The target was gluconokinase from Lipomycetaceae.

Target sequence: MSHSYTVWVVAGPAGCGKTTVAEFLSKELDAPYVEGDSLHSAENIHKMSIGIALTDDDREPWLKKIVPETFHSIKAQSKPEGQHYGIVTCSALKKKYRDVIRASIRELRDRYGVSVGVRFLFMSMDEEVLLERVRGRQGHYMKESMVASQLRIQELPTVSEIDSVYLNVTHKTPDEVNKLAMQAVRSLP

Starting nanobody, numbered sequentially along the chain: QVQLVESGGGLVQPGGSLRLSCAASGFIFPIYGMNWVRQPPGKGLEWVSGINGPGTETVYADSVEGRFTIIRDNDKKMVYLQMTSLKTEDTAVYYCAKDEDSDGEFMGFDFHHEGQGTQVTVSS

Co-folded model of the target and the binder:
Amino acid sequence: MSHSYTVWVVAGPAGCGKTTVAEFLSKELDAPYVEGDSLHSAENIHKMSIGIALTDDDREPWLKKIVPETFHSIKAQSKPEGQHYGIVTCSALKKKYRDVIRASIRELRDRYGVSVGVRFLFMSMDEEVLLERVRGRQGHYMKESMVASQLRIQELPTVSEIDSVYLNVTHKTPDEVNKLAMQAVRSLP
Amino acid sequence: QVQLVESGGGLVQPGGSLRLSCAASGFIFPIYGMNWVRQPPGKGLEWVSGINGPGTETVYADSVEGRFTIIRDNDKKMVYLQMTSLKTEDTAVYYCAKDEDSDGEFMGFDFHHEGQGTQVTVSS
């Protein structure tokens, strides 16, 4: 199947530099950048604003918007024919979250007759480096236990996730990370 | 587009007080943690204080704890830094910074989308 539209989801735990990479890719590919958190419902925003954690039921409608809303941003550019990209940030820490995002492509096809490819760039770093960053801030709400919990619940892309590239950013400069991110995009057209 | 506009800096004598303001737009303000960072003359960025999205938790660098207070107003999309007992060492350009992620499990330590800053000079 041929895709004229490809959405790259920049994924991974907080603190790995997703926004920096997403902005770099947006510029290099002349692609719209969508902040995935901007797609939350008013109800999800309210919960988060008062410190209530979202459930998977809360996340599912939001995850279903990731690709379609990014696709609409691509279309809004009104570019001539050729390969078109959209960039969106979303932690997507578990495979089941990535599967909800993948499934949303079927809804685009079924409703609008549009074929969109989705790819994941999953960013992560080694626990000890992330903990050093947290310790350097000396803040109590950026606790070591929260870092360990986040990294424990993440599910790195499996070998069967052929639409995904894993990028370990441990001990890499922003320039090195950006270069590797662009290589990942080129590796999965 | 994320925009952060700092104001309220100025020249003040040691022991004095200032209140910095940051007006935020272009993102869903109440779900992101916000920070103040500063750049002293000839030095790199130094984190000063942070506040989570709900405004229920605050943290401070050891050098400012007890003298500075971070406050947010989610309705007005504003962050403030109330500074008291100012020292010459507090002289710096102060920046407001948005956390990278909104999921509530981390306050970011990757300070993206800095504003233009506001100068604070503490001098006799």

All structures and effects on binding described here were computed by a prediction model, and none was measured in a laboratory.

## Design 1: Asp101→Phe

The mutation Asp101→Phe, in the binder's CDR3 loop, left predicted binding about the same. Asp101 had rested against target Ala14 and formed a salt bridge with target Lys18, whereas phenylalanine only grazed target Tyr141. The salt bridge therefore seemed dispensable here. The starting nanobody remained the parent sequence.

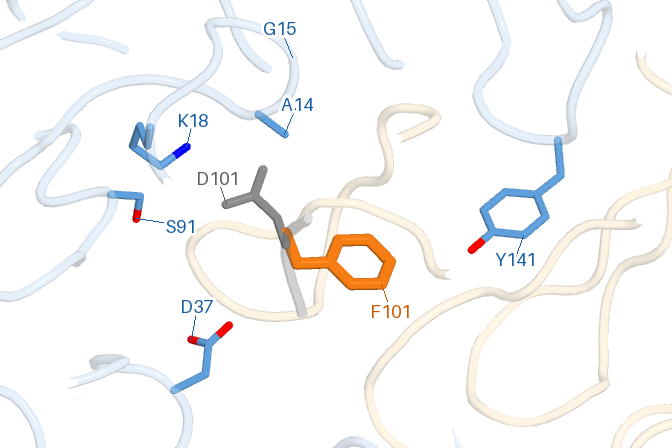
Asp101→Phe, with the old side chain in gray, the new one in orange, and target residues including Ala14, Lys18 and Tyr141 in blue. The close-ups each come from a single predicted structure, whose polar contacts are dashed; the text goes by what most predictions agree on, which may be fewer bonds.

## Design 2: Gly50→Met

Gly50→Met, at the edge of the binder's CDR2, made no appreciable difference in silico and was not kept. Glycine had no consistent target contact, and even the much longer methionine only brushed target Tyr141.

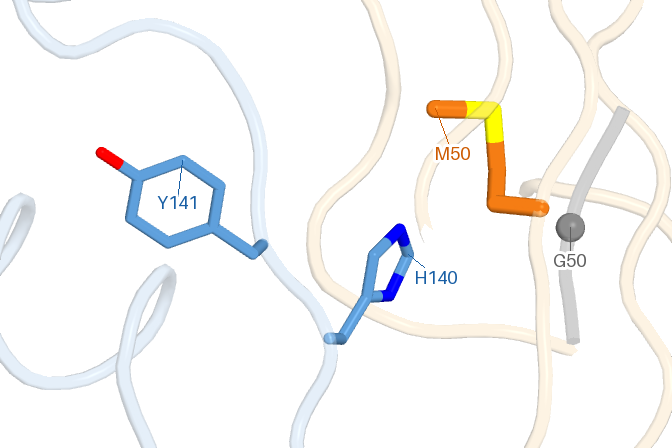
Gly50→Met, shown with target His140 and Tyr141.

## Design 3: Ile51→Leu and Met107→Ser

Pairing Ile51→Leu in CDR2 with Met107→Ser in CDR3 was neutral in the calculation. Binder position 51 went from no stable contact to skimming target Tyr141. Met107 had leaned on target Met142, which the shorter serine scarcely reached. Binder Asp99 gained packing and a hydrogen bond with target Tyr141, perhaps offsetting that loss. Neither mutation was retained.

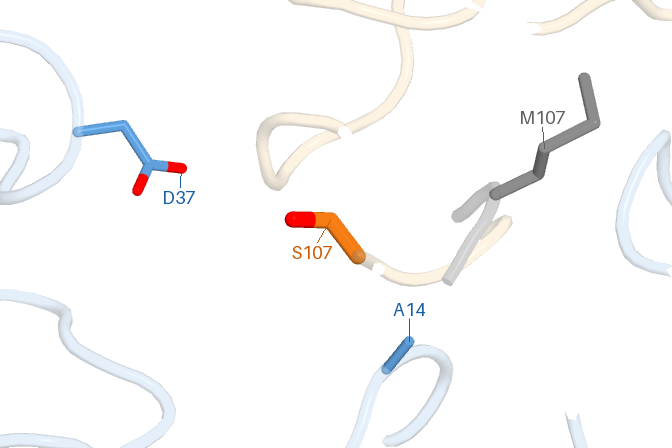
Met107→Ser, with the old binder overlaid on the new pose, and target Ala14 and Asp37.

## Design 4: Val59→Ser and Phe106→Trp

With Val59→Ser just past CDR2 and Phe106→Trp in CDR3, expected affinity hardly moved. Serine gave up valine's packing against target Tyr141 for a glancing contact with target Gly139. Tryptophan covered much the same target patch as phenylalanine, keeping Ala14, Met146 and Gln150 but not Val147. The parent sequence stayed unchanged.

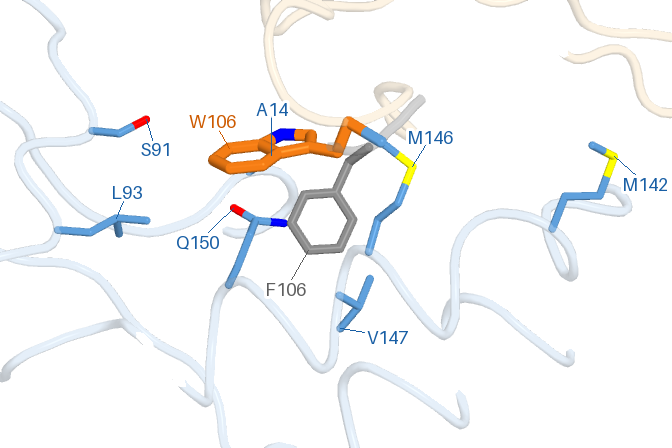
Phe106→Trp among target residues including Ala14, Met146, Val147 and Gln150.

## Design 5: Ser102→Ala

Ser102→Ala in CDR3 gave a better predicted binder, which became the parent sequence. Serine had hydrogen-bonded to target Asp37 through both its backbone and its hydroxyl, and alanine kept the backbone bond and the packing. A hydroxyl must shed water to bond at an interface, so this one may not have repaid that cost. Elsewhere, binder Trp47 gained contact with target Tyr141, while binder Phe109 left target Val134.

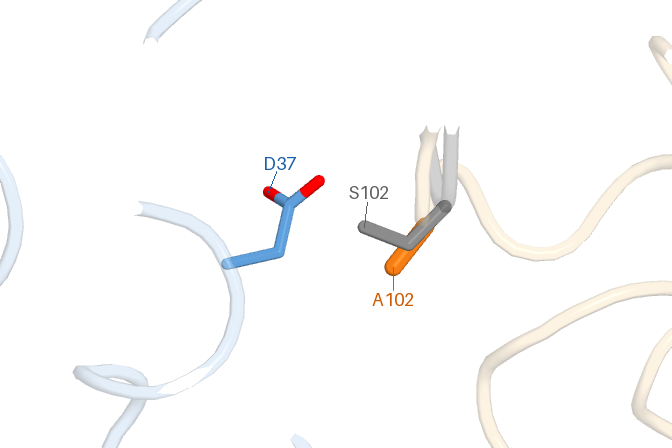
Ser102→Ala beside target Asp37.

## Design 6: Tyr32→Gln

Tyr32→Gln in CDR1 was predicted to weaken binding and was discarded. Tyrosine had hydrogen-bonded to Glu35, on a strand of the target. Glutamine can also donate hydrogen bonds but may have lacked the ring's reach and rigidity. That explanation is tentative, because this design could not be placed reliably on the target.

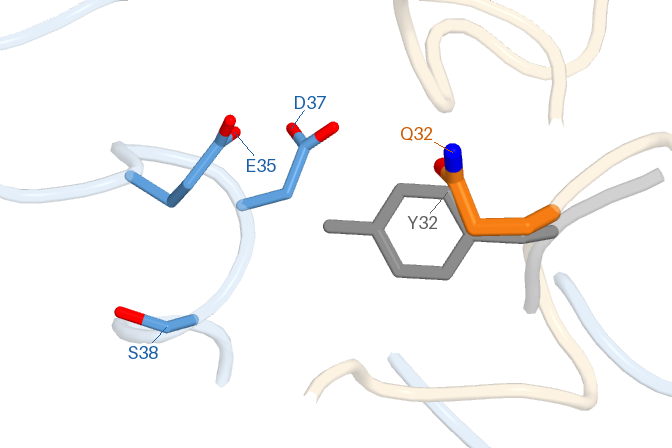
Tyr32→Gln, shown with target Glu35, Asp37 and Ser38.

## Design 7: Phe109→Pro

The calculation was indifferent to Phe109→Pro in CDR3, so the parent sequence stood. Phenylalanine had lain against target Leu130, Arg133 and His140, with a backbone hydrogen bond to the last. In a shifted pose, proline's backbone bonded to target Arg137 instead, and binder Phe111 settled against that arginine, possibly compensating for the missing ring.

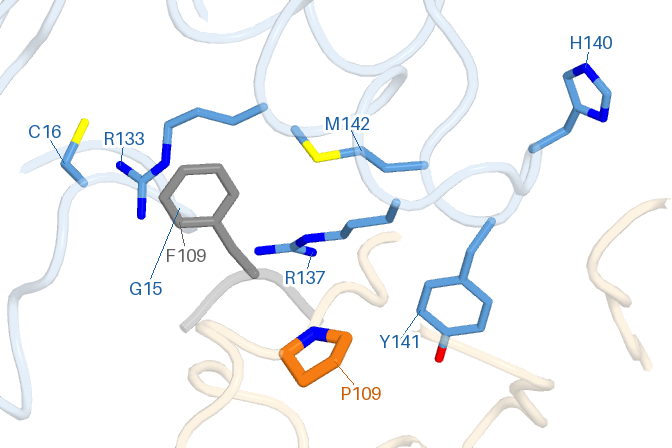
Phe109→Pro with target residues including Arg133, Arg137 and His140.

## Design 8: Phe109→Gln

Phe109→Gln roughly matched the parent sequence in silico and was set aside. Glutamine traded the phenylalanine's contacts for a faint touch on target Arg137. Binder Val59 picked up target His140, and binder Glu57 lost a salt bridge to target Lys143. Together with the proline result, this suggested that the ring was not essential.

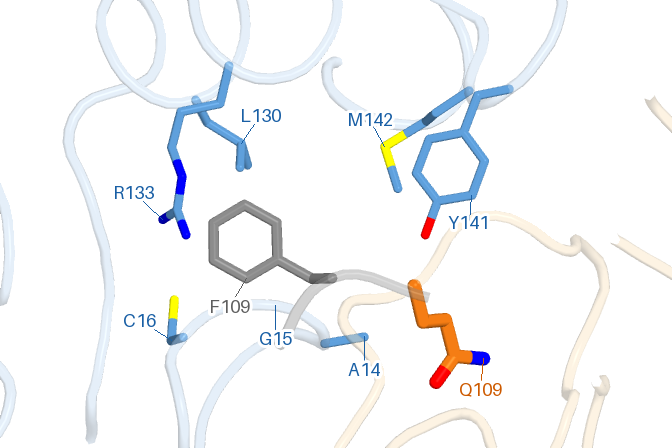
Phe109→Gln with target residues including Leu130, Arg133 and Tyr141.

## Design 9: Asp110→Asn

Removing a CDR3 charge with Asp110→Asn had little effect on expected affinity and was not carried forward. Aspartate had only skirted target Gly17 and Thr20, and asparagine sat just as loosely by the target's Gly15–Gly17 loop segment. Binder Phe109 regained target Val134, while binder Trp47 lost target Tyr141.

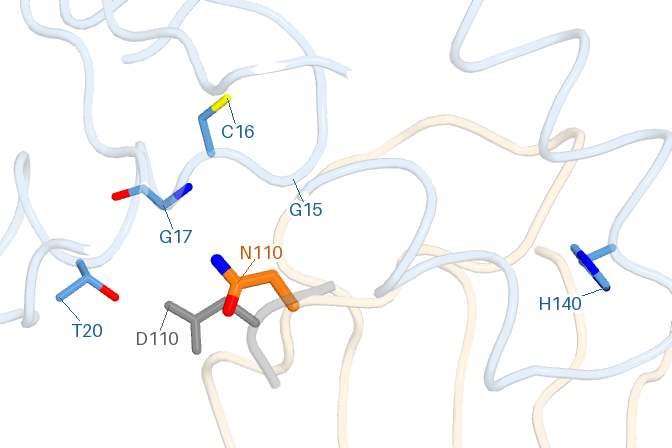
Asp110→Asn with target residues including Gly15, Cys16, Gly17 and Thr20.

## Design 10: Glu105→Pro and Phe106→Ile

Together, the CDR3 mutations Glu105→Pro and Phe106→Ile were strongly favored by the calculation, and both joined Ala102 in the parent sequence. The pose shifted: position 105 moved from target Met146 to Val147, and position 106, previously against target Tyr141, had no consistent partner. Binder Asp101 gained a hydrogen bond to the backbone of target Ala14, and binder Asp103 met target Met48. Binder Trp47, Glu57 and Phe109 lost contacts along the target's His140–Lys143 stretch.

Proline restricts the backbone and may have held CDR3 in a more suitable shape. Neither mutation was tried alone, however, so the gain belonged to the pair.

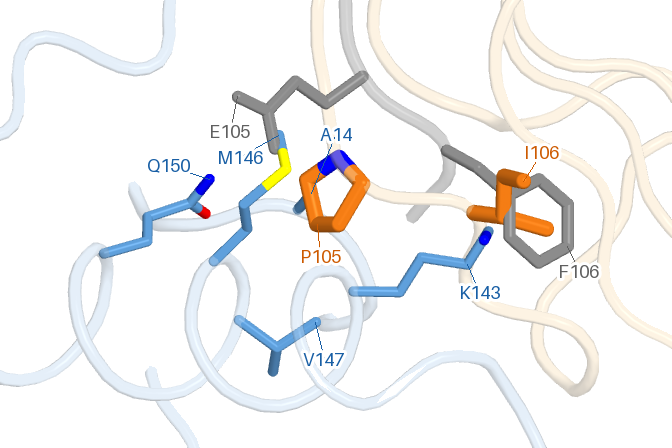
Glu105→Pro and Phe106→Ile, with the old binder overlaid on the new pose, and target residues including Met146, Val147 and Gln150.

## Design 11: Met107→Gly

Met107→Gly was expected to enhance affinity and entered the parent sequence. Methionine had pressed against target Ala14, whereas glycine hardly reached target Met142. Its neighbors gained packing: binder Ala102 with target Met48, Pro105 with target Gln150, and Asp110 with target Gly17. Removing the side chain may have let CDR3 seat more closely, outweighing the contacts lost by binder Ile28 and Phe109.

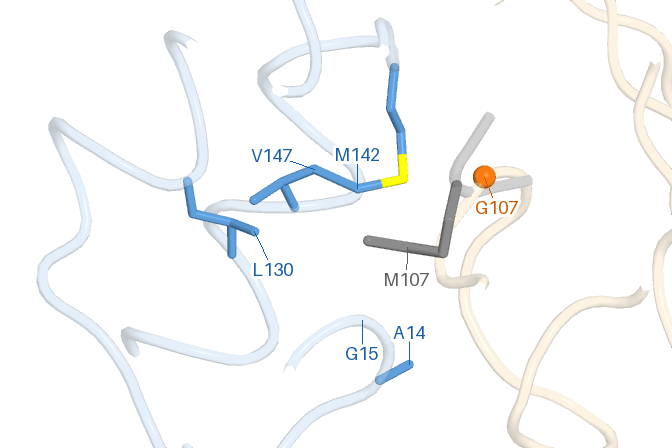
Met107→Gly with target residues including Ala14, Gly15 and Met142.

## Design 12: Gly53→Ala

Predicted binding held steady with Gly53→Ala in CDR2, which was not adopted. Glycine had no lasting contact, and alanine only brushed Met48 and Ser49 on a target helix. Binder Pro30 and Pro54 both lost their packing against that serine, at no evident net cost.

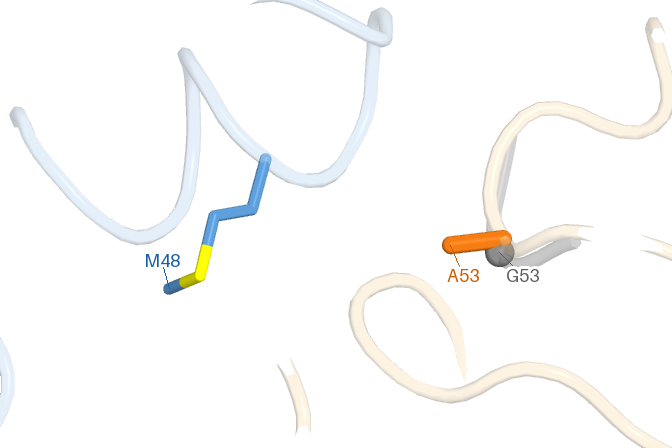
Gly53→Ala beside target Met48.

## Design 13: Gly107→Glu

Gly107→Glu underperformed the parent sequence in silico by a wide margin and was dropped. Where glycine had made almost no contact, glutamate lay against target Ala14, as methionine once had. Binder Ala102 lost target Met48, and binder Asp110 lost both target Gly17 and a hydrogen bond to target Thr20. Contacts gained by binder Tyr60 and Phe109 did not compensate.

Bulk here probably unseated the loop, and the charge may have added a penalty. Small size had not guaranteed a gain, though: serine was neutral alongside Ile51→Leu, before the other CDR3 changes.

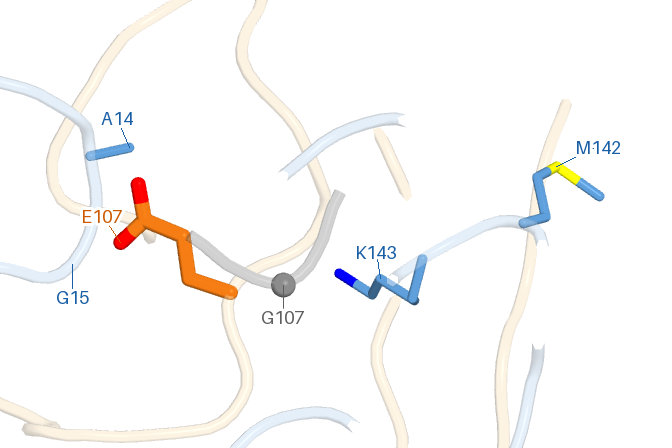
Gly107→Glu with target Ala14, Gly15, Met142 and Lys143.

## Design 14: Glu100→Tyr

Glu100→Tyr in CDR3 produced a far poorer predicted binder and was rejected. Glutamate had hydrogen-bonded to the backbone of target Gly15, Lys18 and Thr19 and formed a salt bridge with that lysine. Such a site, where a glycine-rich loop enters a helix, suits a negative charge. Bulky, neutral tyrosine apparently could not substitute and merely rested on target Thr19. The pose shifted, and binder Trp47, Ala102 and Pro105 lost contacts while others formed.

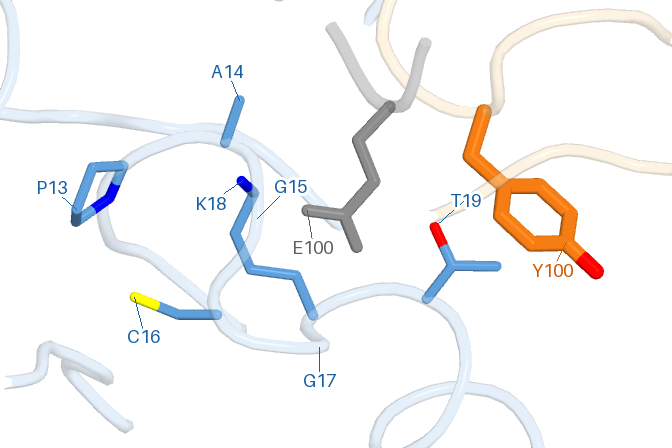
Glu100→Tyr with the target segment from Pro13 to Thr19.

## Design 15: Phe111→Tyr

Phe111→Tyr, late in CDR3, was neither favored nor disfavored by the calculation and was not kept. Neither ring engaged the target consistently, which may explain why the hydroxyl mattered little, although the pose shifted and binder Trp47 left target His140.

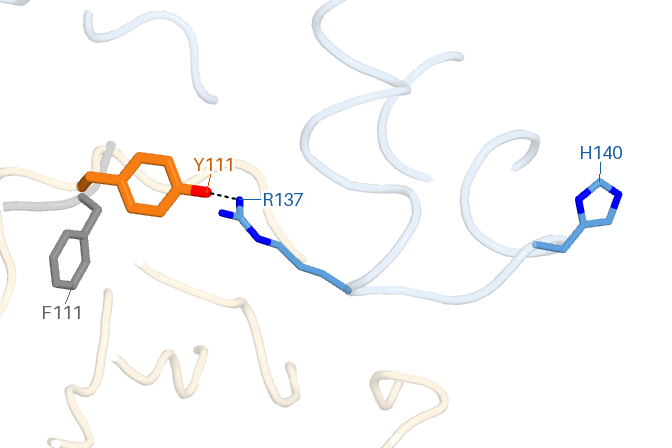
Phe111→Tyr, shown with target Arg137 and His140.

## What this target wants from a binder

The best was Design 11, a far better predicted binder than the starting nanobody, with a confidently modelled interface. It carried Ser102→Ala, Glu105→Pro, Phe106→Ile and Met107→Gly.

Final sequence: QVQLVESGGGLVQPGGSLRLSCAASGFIFPIYGMNWVRQPPGKGLEWVSGINGPGTETVYADSVEGRFTIIRDNDKKMVYLQMTSLKTEDTAVYYCAKDEDADGPIGGFDFHHEGQGTQVTVSS

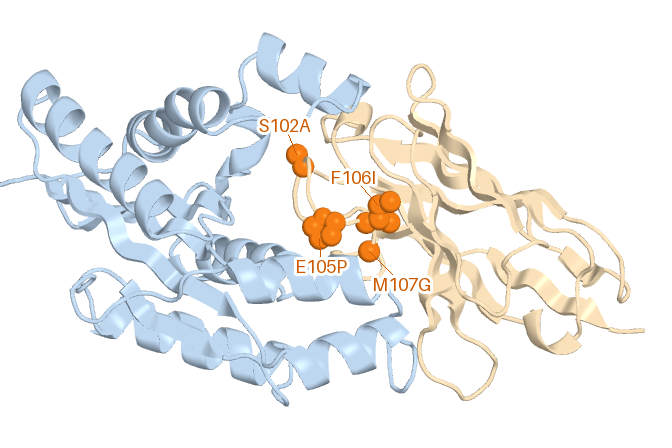
The final complex, with the target in pale blue, the binder in pale orange and the mutated side chains as orange spheres.

The predictions favored an acidic anchor at binder position 100, facing target Lys18 and the surrounding backbone, and a tyrosine at 32 to reach target Glu35. Binder Ile28, Pro30, Ile31 and Pro54 supplied nonpolar packing along the target's Ile45–Ile50 helix. Binder Asp101 and Asp110 added polar contacts with target Lys18 and Thr20, although both had been replaceable in earlier parent sequences.

Within CDR3, the calculation preferred compact residues: alanine at 102 against target Asp37 and Met48, proline at 105 together with isoleucine at 106 against target Met146, and glycine at 107. Extra bulk at binder positions 50 and 53 brought no predicted benefit, and position 109 tolerated very different side chains. The changes to avoid, according to the predictions, were trading Glu100 for a neutral aromatic ring, replacing Tyr32 with glutamine, and placing a long side chain, especially an acidic one, at 107.